# Fitting a minibinder to the ribonuclease P protein

A phenylalanine juts from a helix of the ribonuclease P protein component of a Rhodocyclaceae bacterium, near a stretch crowded with lysine and arginine. This site is the target for a 92-residue minibinder.

Target: MAENTRFRPGQRLHQASEFSAVFKNRRVLRSRLFDLHWRSSMPGQELQTSRLGLVIPKRLARRAVMRNLMKRIAREAFRHRLVMLPPMDLVLKLARKPALIPGEPGLVHPADKVFRQQLAEEIDALLLSLPGVAAHAVRADAPLKAD

Starting binder: GEEAKEEIEKALRLMRELFREYGVDSRFVKRMLEILKEYFKDEEDLEDLKEFYNLMRSYFENGGFDDDELEKFFEIFGDDDEKFIVFLEFLQ

In silico complex, binder last:
Amino acid sequence: MAENTRFRPGQRLHQASEFSAVFKNRRVLRSRLFDLHWRSSMPGQELQTSRLGLVIPKRLARRAVMRNLMKRIAREAFRHRLVMLPPMDLVLKLARKPALIPGEPGLVHPADKVFRQQLAEEIDALLLSLPGVAAHAVRADAPLKAD
Amino acid sequence: GEEAKEEIEKALRLMRELFREYGVDSRFVKRMLEILKEYFKDEEDLEDLKEFYNLMRSYFENGGFDDDELEKFFEIFGDDDEKFIVFLEFLQ
Repeated sequence: MAENTRFRPGQRLHQASEFSAVFKNRRVLRSRLFDLHWRSSMPGQELQTSRLGLVIPKRLARRAVMRNLMKRIAREAFRHRLVMLPPMDLVLKLARKPALIPGEPGLVHPADKVFRQQLAEEIDALLLSLPGVAAHAVRADAPLKAD
Repeated sequence: GEEAKEEIEKALRLMRELFREYGVDSRFVKRMLEILKEYFKDEEDLEDLKEFYNLMRSYFENGGFDDDELEKFFEIFGDDDEKFIVFLEFLQ
């Protein structure tokens, strides 16, 4: 079970300073489970592509199988949307304990298909909510998302 | 129990010595240890604190984290936005 499904070097944040720069920008989109922090390219220092960093604390997801699932789903969602994203640095942070039904007590099984689908949809919606996504997708000649 | 609490106190003292060994300003050491004491206070936290010490030693010895170490840092410590950001700034 490899927890390290590596991004290509140009697709990852590599240093604490890069994460700090994103957080200090104070731009955040929030969902039920995640905070998505972002920072756009600056003039004269433009990024060639978007990059992703992940923050998935043990205190919110104690089992490694759950954290690895979230990392995999987040990376997959990011890769699927990469061509639609204007170049920016992103940090996706787990901000709440996972639950299949919000507010219900009990453990969520990482293999549950409904839960996995909810994670993927939630992260995808965050990515689609980033500023400039629709305009960048047209400029990059990527097809608009069908249906 | 009390044995685990003593081990936590011992690990925090080792952490202080580590920061001093690498020349971290005493005001930052005080503030960083306050954050660590608040985060790592129960028996369940002992193994995470030991891993965190090893990560910090590697950080100082190597002049930074590699990608896997940075992810582990966030896994251990990444659940408090305000303190987390301040801690990252101390590492720079």

All structures and binding effects here are computed, not measured. Every swap is in the binder, and each mutant is compared with the baseline, the best design so far.

## E to K at position 75

E75, in binder helix 4, forms salt bridges with target R67 and K71 and a backbone hydrogen bond with K58. Does lysine tighten or loosen the complex?

Prediction: It loosens it greatly. The backbone bond survives, but the bridges go, and the new positive charge probably repels target R67.

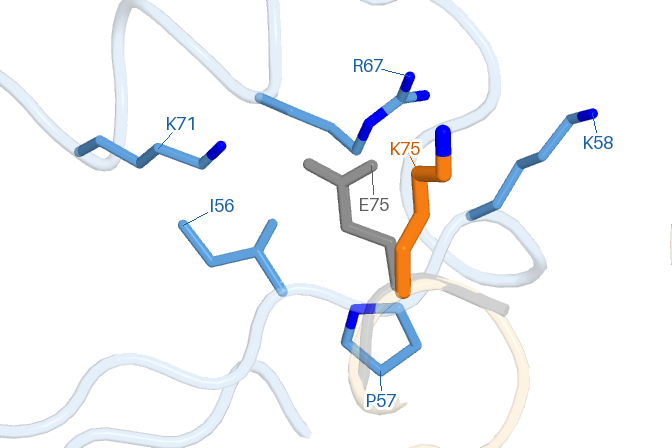
E to K at position 75 near target K58, R67 and K71, with the old side chain gray, the new one orange and target residues blue. In every panel, a dashed line is a polar contact in that particular model; the discussion ignores those that don't recur across predictions.

## E to V at position 51, E to P at position 71

Binder E51 pairs with target K58, and E71 with target R12, K71 and R75. Is this mutant a stronger binder?

Prediction: No, weaker. Neither replacement holds a steady contact. Lost charge pairing may be responsible, and proline could also strain helix 4.

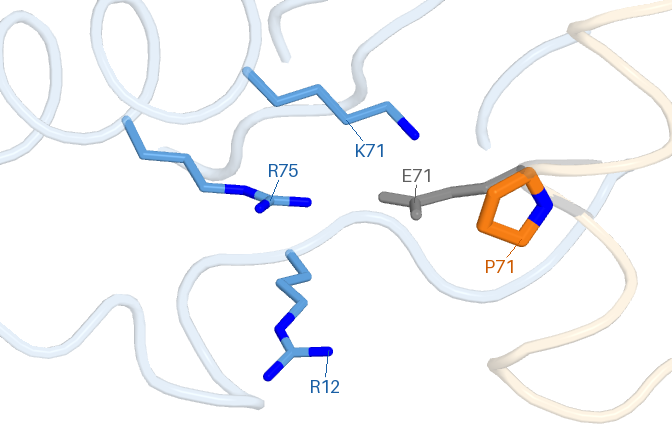
E to P at position 71, with target R12, K71 and R75.

## L to M at position 70, Q to S at position 92

Binder L70 rests against target Q15, A16 and F19, while Q92 touches target S17 and hydrogen-bonds to S20. Can I make both swaps without losing binding?

Prediction: Yes, binding should improve, and this becomes the baseline. M70 lies against target A16 and F19, and S92 bonds to the backbone of target S17. Either swap could account for the gain.

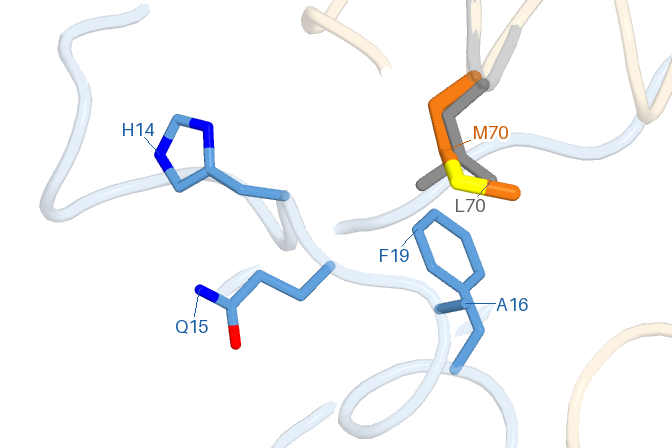
L to M at position 70, with target H14, Q15, A16 and F19.

## M to A at position 70

Binder M70 covers target A16 and F19. Up, down or flat: binding with alanine?

Prediction: Sharply down. Alanine touches only target H14, and is apparently too short to fill the nonpolar patch.

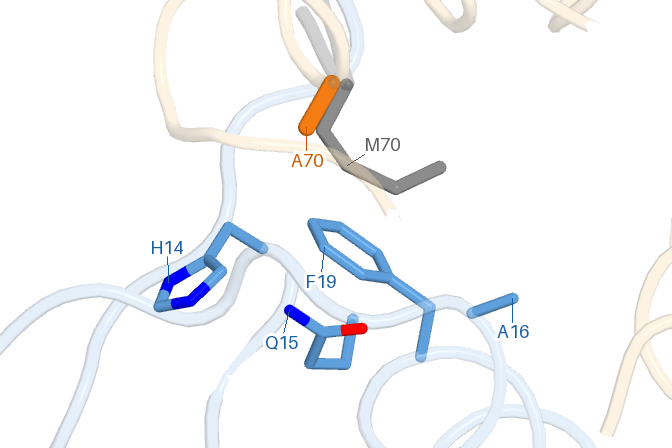
M to A at position 70, with target H14, A16 and F19.

## Y to W at position 39, E to A at position 71

Binder Y39 leans on target R59 and bonds to it through the backbone. E71 bridges to target R12, K71 and R75. Should we expect these swaps to help?

Prediction: No, expect a decline. W39 keeps the tyrosine's contacts while A71 has no steady partner, so the missing bridges are the likelier cause.

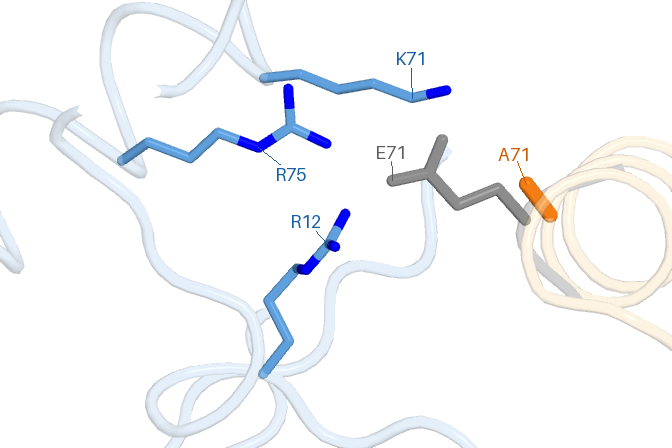
E to A at position 71, with target R12, K71 and R75.

## D to L at position 79

D79, in a binder loop, touches target P57 and R59. Does leucine tighten or loosen the complex?

Prediction: Neither, and the baseline stays. Leucine meets target R59 and L60, and the loop's backbone bonds to target K93. The acid seems dispensable.

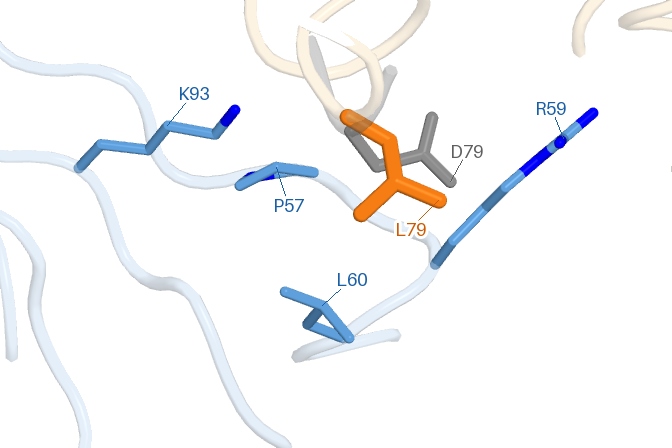
D to L at position 79, with target P57, R59, L60 and K93.

## F to L at position 84

F84, in binder helix 5, sits against target F23. Is the leucine mutant a stronger binder?

Prediction: Yes, stronger, and it becomes the baseline. Leucine still meets target F23, and binder L91 now reaches target A16. The smaller side chain may let the helix settle closer.

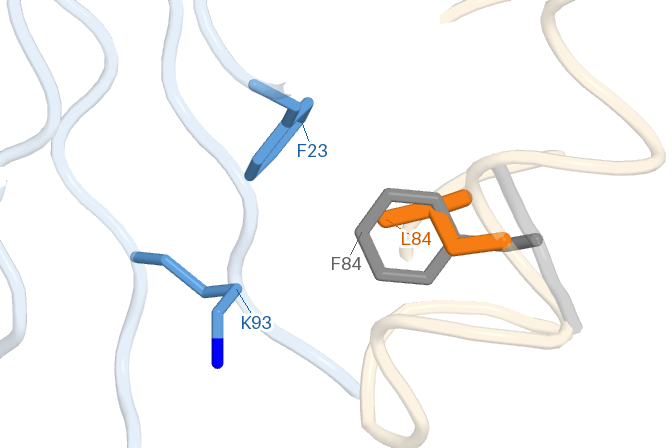
F to L at position 84, with target F23 and K93.

## M to L at position 32, D to L at position 81

Binder M32 has no steady target contact. D81 pairs with target K93 but lies near the like-charged target D35. Can I make both swaps without losing binding?

Prediction: Yes, binding should improve, and both are carried forward. L81 joins the cluster on target F23, and binder G78, E82 and I85 gain contacts with target K93, R26 and K24, respectively. Trading repulsion for nonpolar packing plausibly helps, though L32 may contribute.

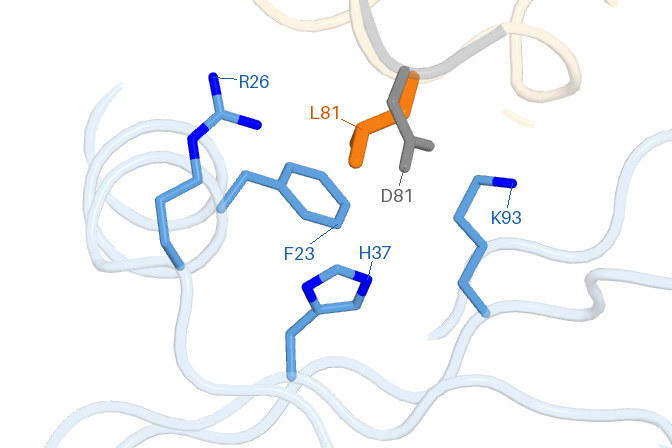
D to L at position 81, with target F23, R26, H37 and K93.

## E to R at position 51

E51, in binder helix 3, pairs with target K58. Up, down or flat: binding with arginine?

Prediction: Flat, so the baseline stays. Arginine puts a like charge beside target K58, and binder D48 loses its bridge to target R62. These pairings may be too exposed to water to matter much.

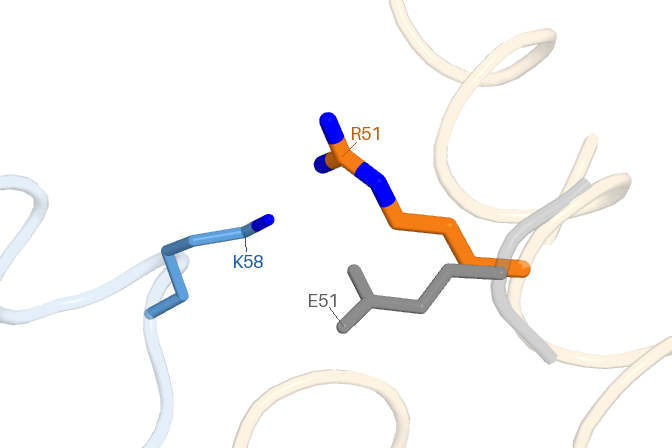
E to R at position 51, with target K58.

## E to Q at position 82

Binder E82 bridges to target R26. Should we expect neutral glutamine to help?

Prediction: No, expect no meaningful change, and E82 stays. Glutamine makes no steady contact, suggesting that the bridge adds little.

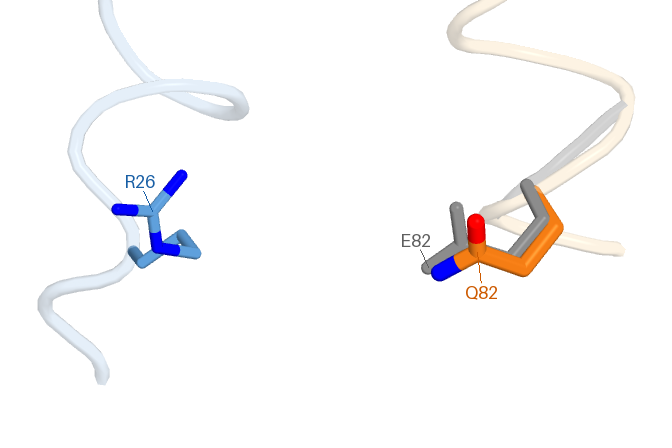
E to Q at position 82, with target R26.

## F to I at position 74, L to I at position 81

Binder F74 nestles against target F19 and V55, and L81 against target F23. Do two isoleucines tighten or loosen the complex?

Prediction: They loosen it. Both keep those partners, though binder G78 loses its bond to target K93. Isoleucine's early branch may fit less snugly at either position.

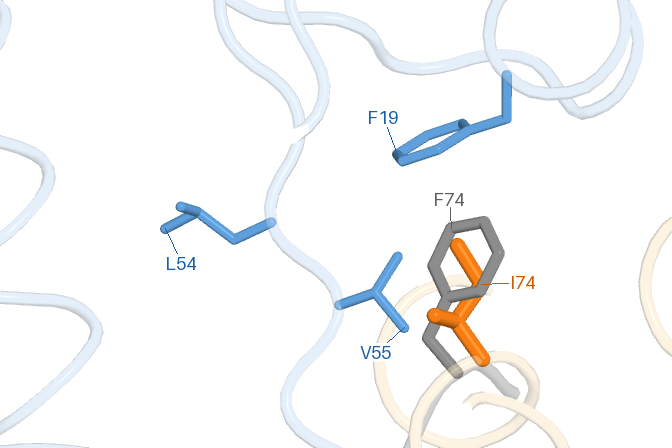
F to I at position 74, with target F19, L54 and V55.

## Y to M at position 39, E to F at position 71

Binder Y39 lies along target R59, and E71 now pairs with target K71 and R75. Is this mutant a stronger binder?

Prediction: No, weaker. M39 keeps only the backbone bond to target R59, and F71 touches target K71 without any bridge. Either loss could matter.

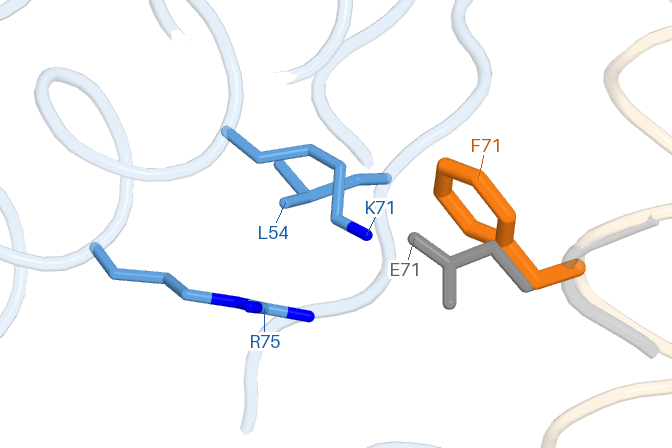
E to F at position 71, with target L54, K71 and R75.

## E to W at position 75

Binder E75 pairs with target R67 and K71 and bonds to the backbone of K58. Can I use tryptophan without losing binding?

Prediction: Yes, binding should hold steady, though the baseline stays. The backbone bond remains, and the ring lies against target K58 and R67, perhaps compensating for the bridges. This suggests lysine's main problem was its positive charge.

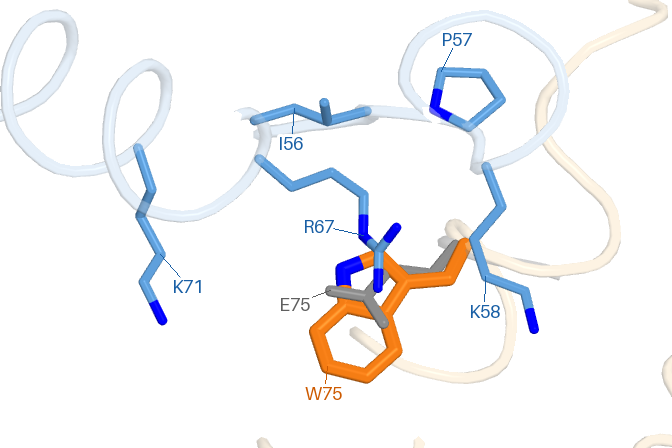
E to W at position 75, with target K58, R67 and K71.

## F to D at position 40, F to K at position 74

Binder F40 only grazes target R59, while F74 contacts target F19 and V55. Up, down or flat: binding after both swaps?

Prediction: Far down. The binder shifts, rearranging its salt bridges. D40 has no steady partner, and K74 leaves target V55, touching F19 and bonding to the backbone of L54. A charge on this nonpolar patch is probably costly, though losing F40 could also disturb the binder's fold.

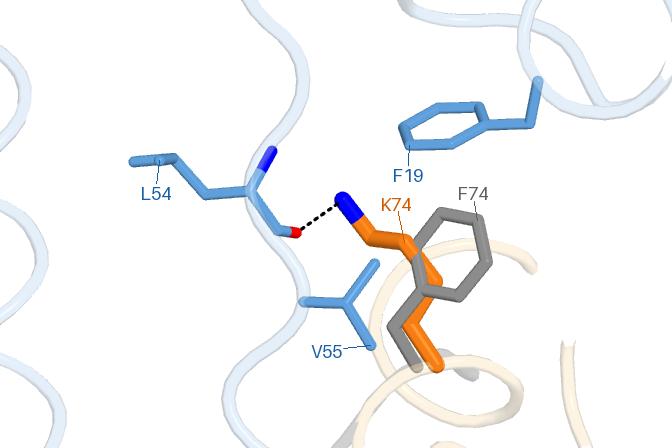
F to K at position 74, with target F19, L54 and V55.

## Y to A at position 39, F to I at position 74

Binder Y39 rests on target R59, and F74 on target F19 and V55. Should we expect these smaller residues to help?

Prediction: No, expect a decline. A39 keeps only its backbone bond. I74 retains its partners, but contacts with target K24, R26 and K93 vanish elsewhere. Both mutants carrying I74 fall back, which hints at a preference for the ring without isolating it.

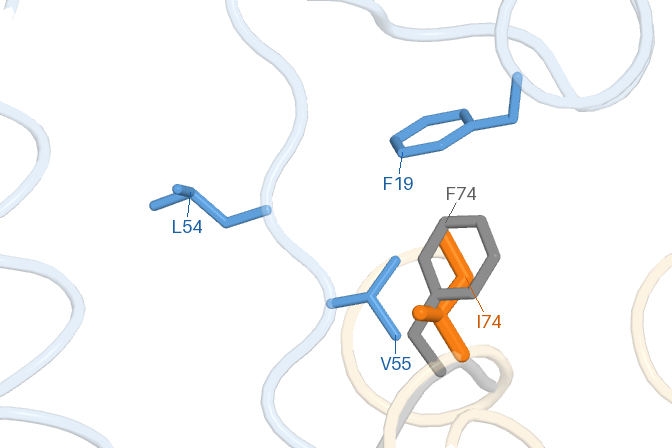
F to I at position 74, with target F19, L54 and V55.

## M to W at position 70, E to W at position 71

Binder M70 now touches target A16, and E71 pairs with target K71 and R75. Do two tryptophans tighten or loosen the complex?

Prediction: Neither, so the baseline stays. W70 spreads over target H14, Q15, A16 and F19, and W71 over target I56, R67 and K71. The broader packing may offset the lost bridges.

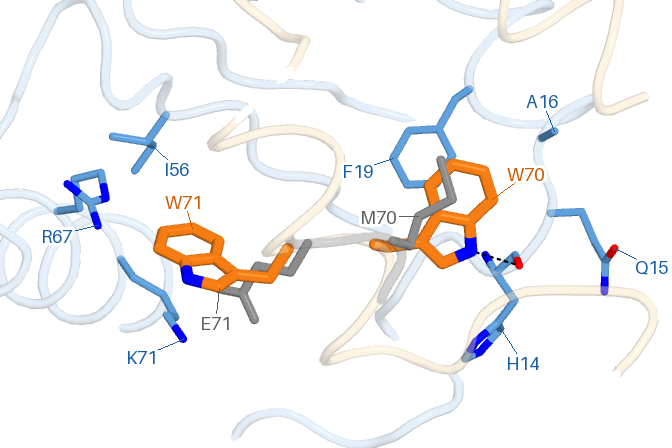
M to W at position 70 and E to W at position 71, with target H14, A16, F19, I56, R67 and K71.

## E to P at position 82

Binder E82 pairs with target R26. Is the proline mutant a stronger binder?

Prediction: No, it binds about as well and is not kept. The bridge goes, as does binder G78's bond to target K93. Proline is probably tolerated because it sits near the start of helix 5.

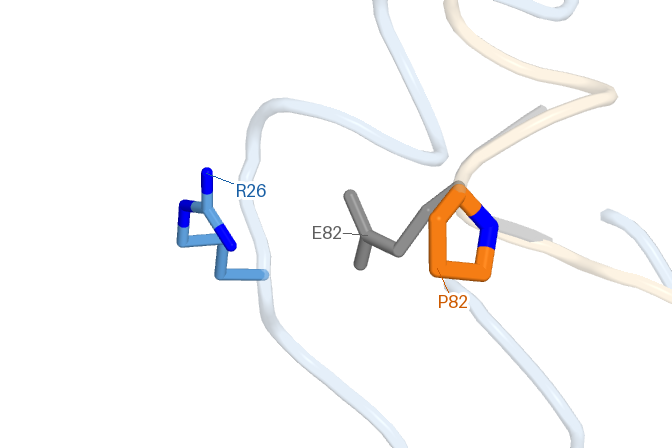
E to P at position 82, with target R26.

## What the target wants

The best design carries L at positions 32, 81 and 84, M at 70 and S at 92. It is predicted to bind far better than the start.

Final binder: GEEAKEEIEKALRLMRELFREYGVDSRFVKRLLEILKEYFKDEEDLEDLKEFYNLMRSYFENGGFDDDEMEKFFEIFGDDLEKLIVFLEFLS

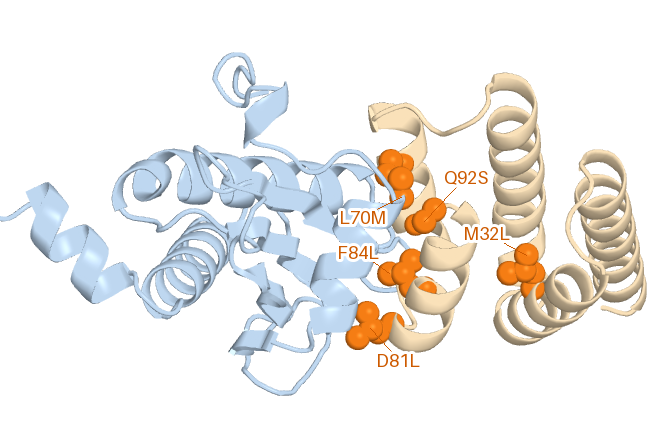
The final complex, with the target pale blue, the binder pale orange and the changed side chains as orange spheres.

The predictions favor nonpolar cover for target A16, F19, F23 and V55. On the binder, that means a sizeable side chain at 70, phenylalanine at 74, and aliphatic residues at 81, 84, 85 and 88, with leucine preferred to phenylalanine at 84.

Facing target R67, K71 and R75, they favor glutamate at binder positions 71 and 75. Tryptophan can stand in at 75, and at 71 alongside W70. Y39 is worth keeping against target R59, although it is never changed alone, while the acids at 51, 79 and 82 look replaceable.

The main things to avoid are alanine at 70, a positive charge at 75 and probably a charge at 74, along with removing E71's bridges without adding broad packing in return.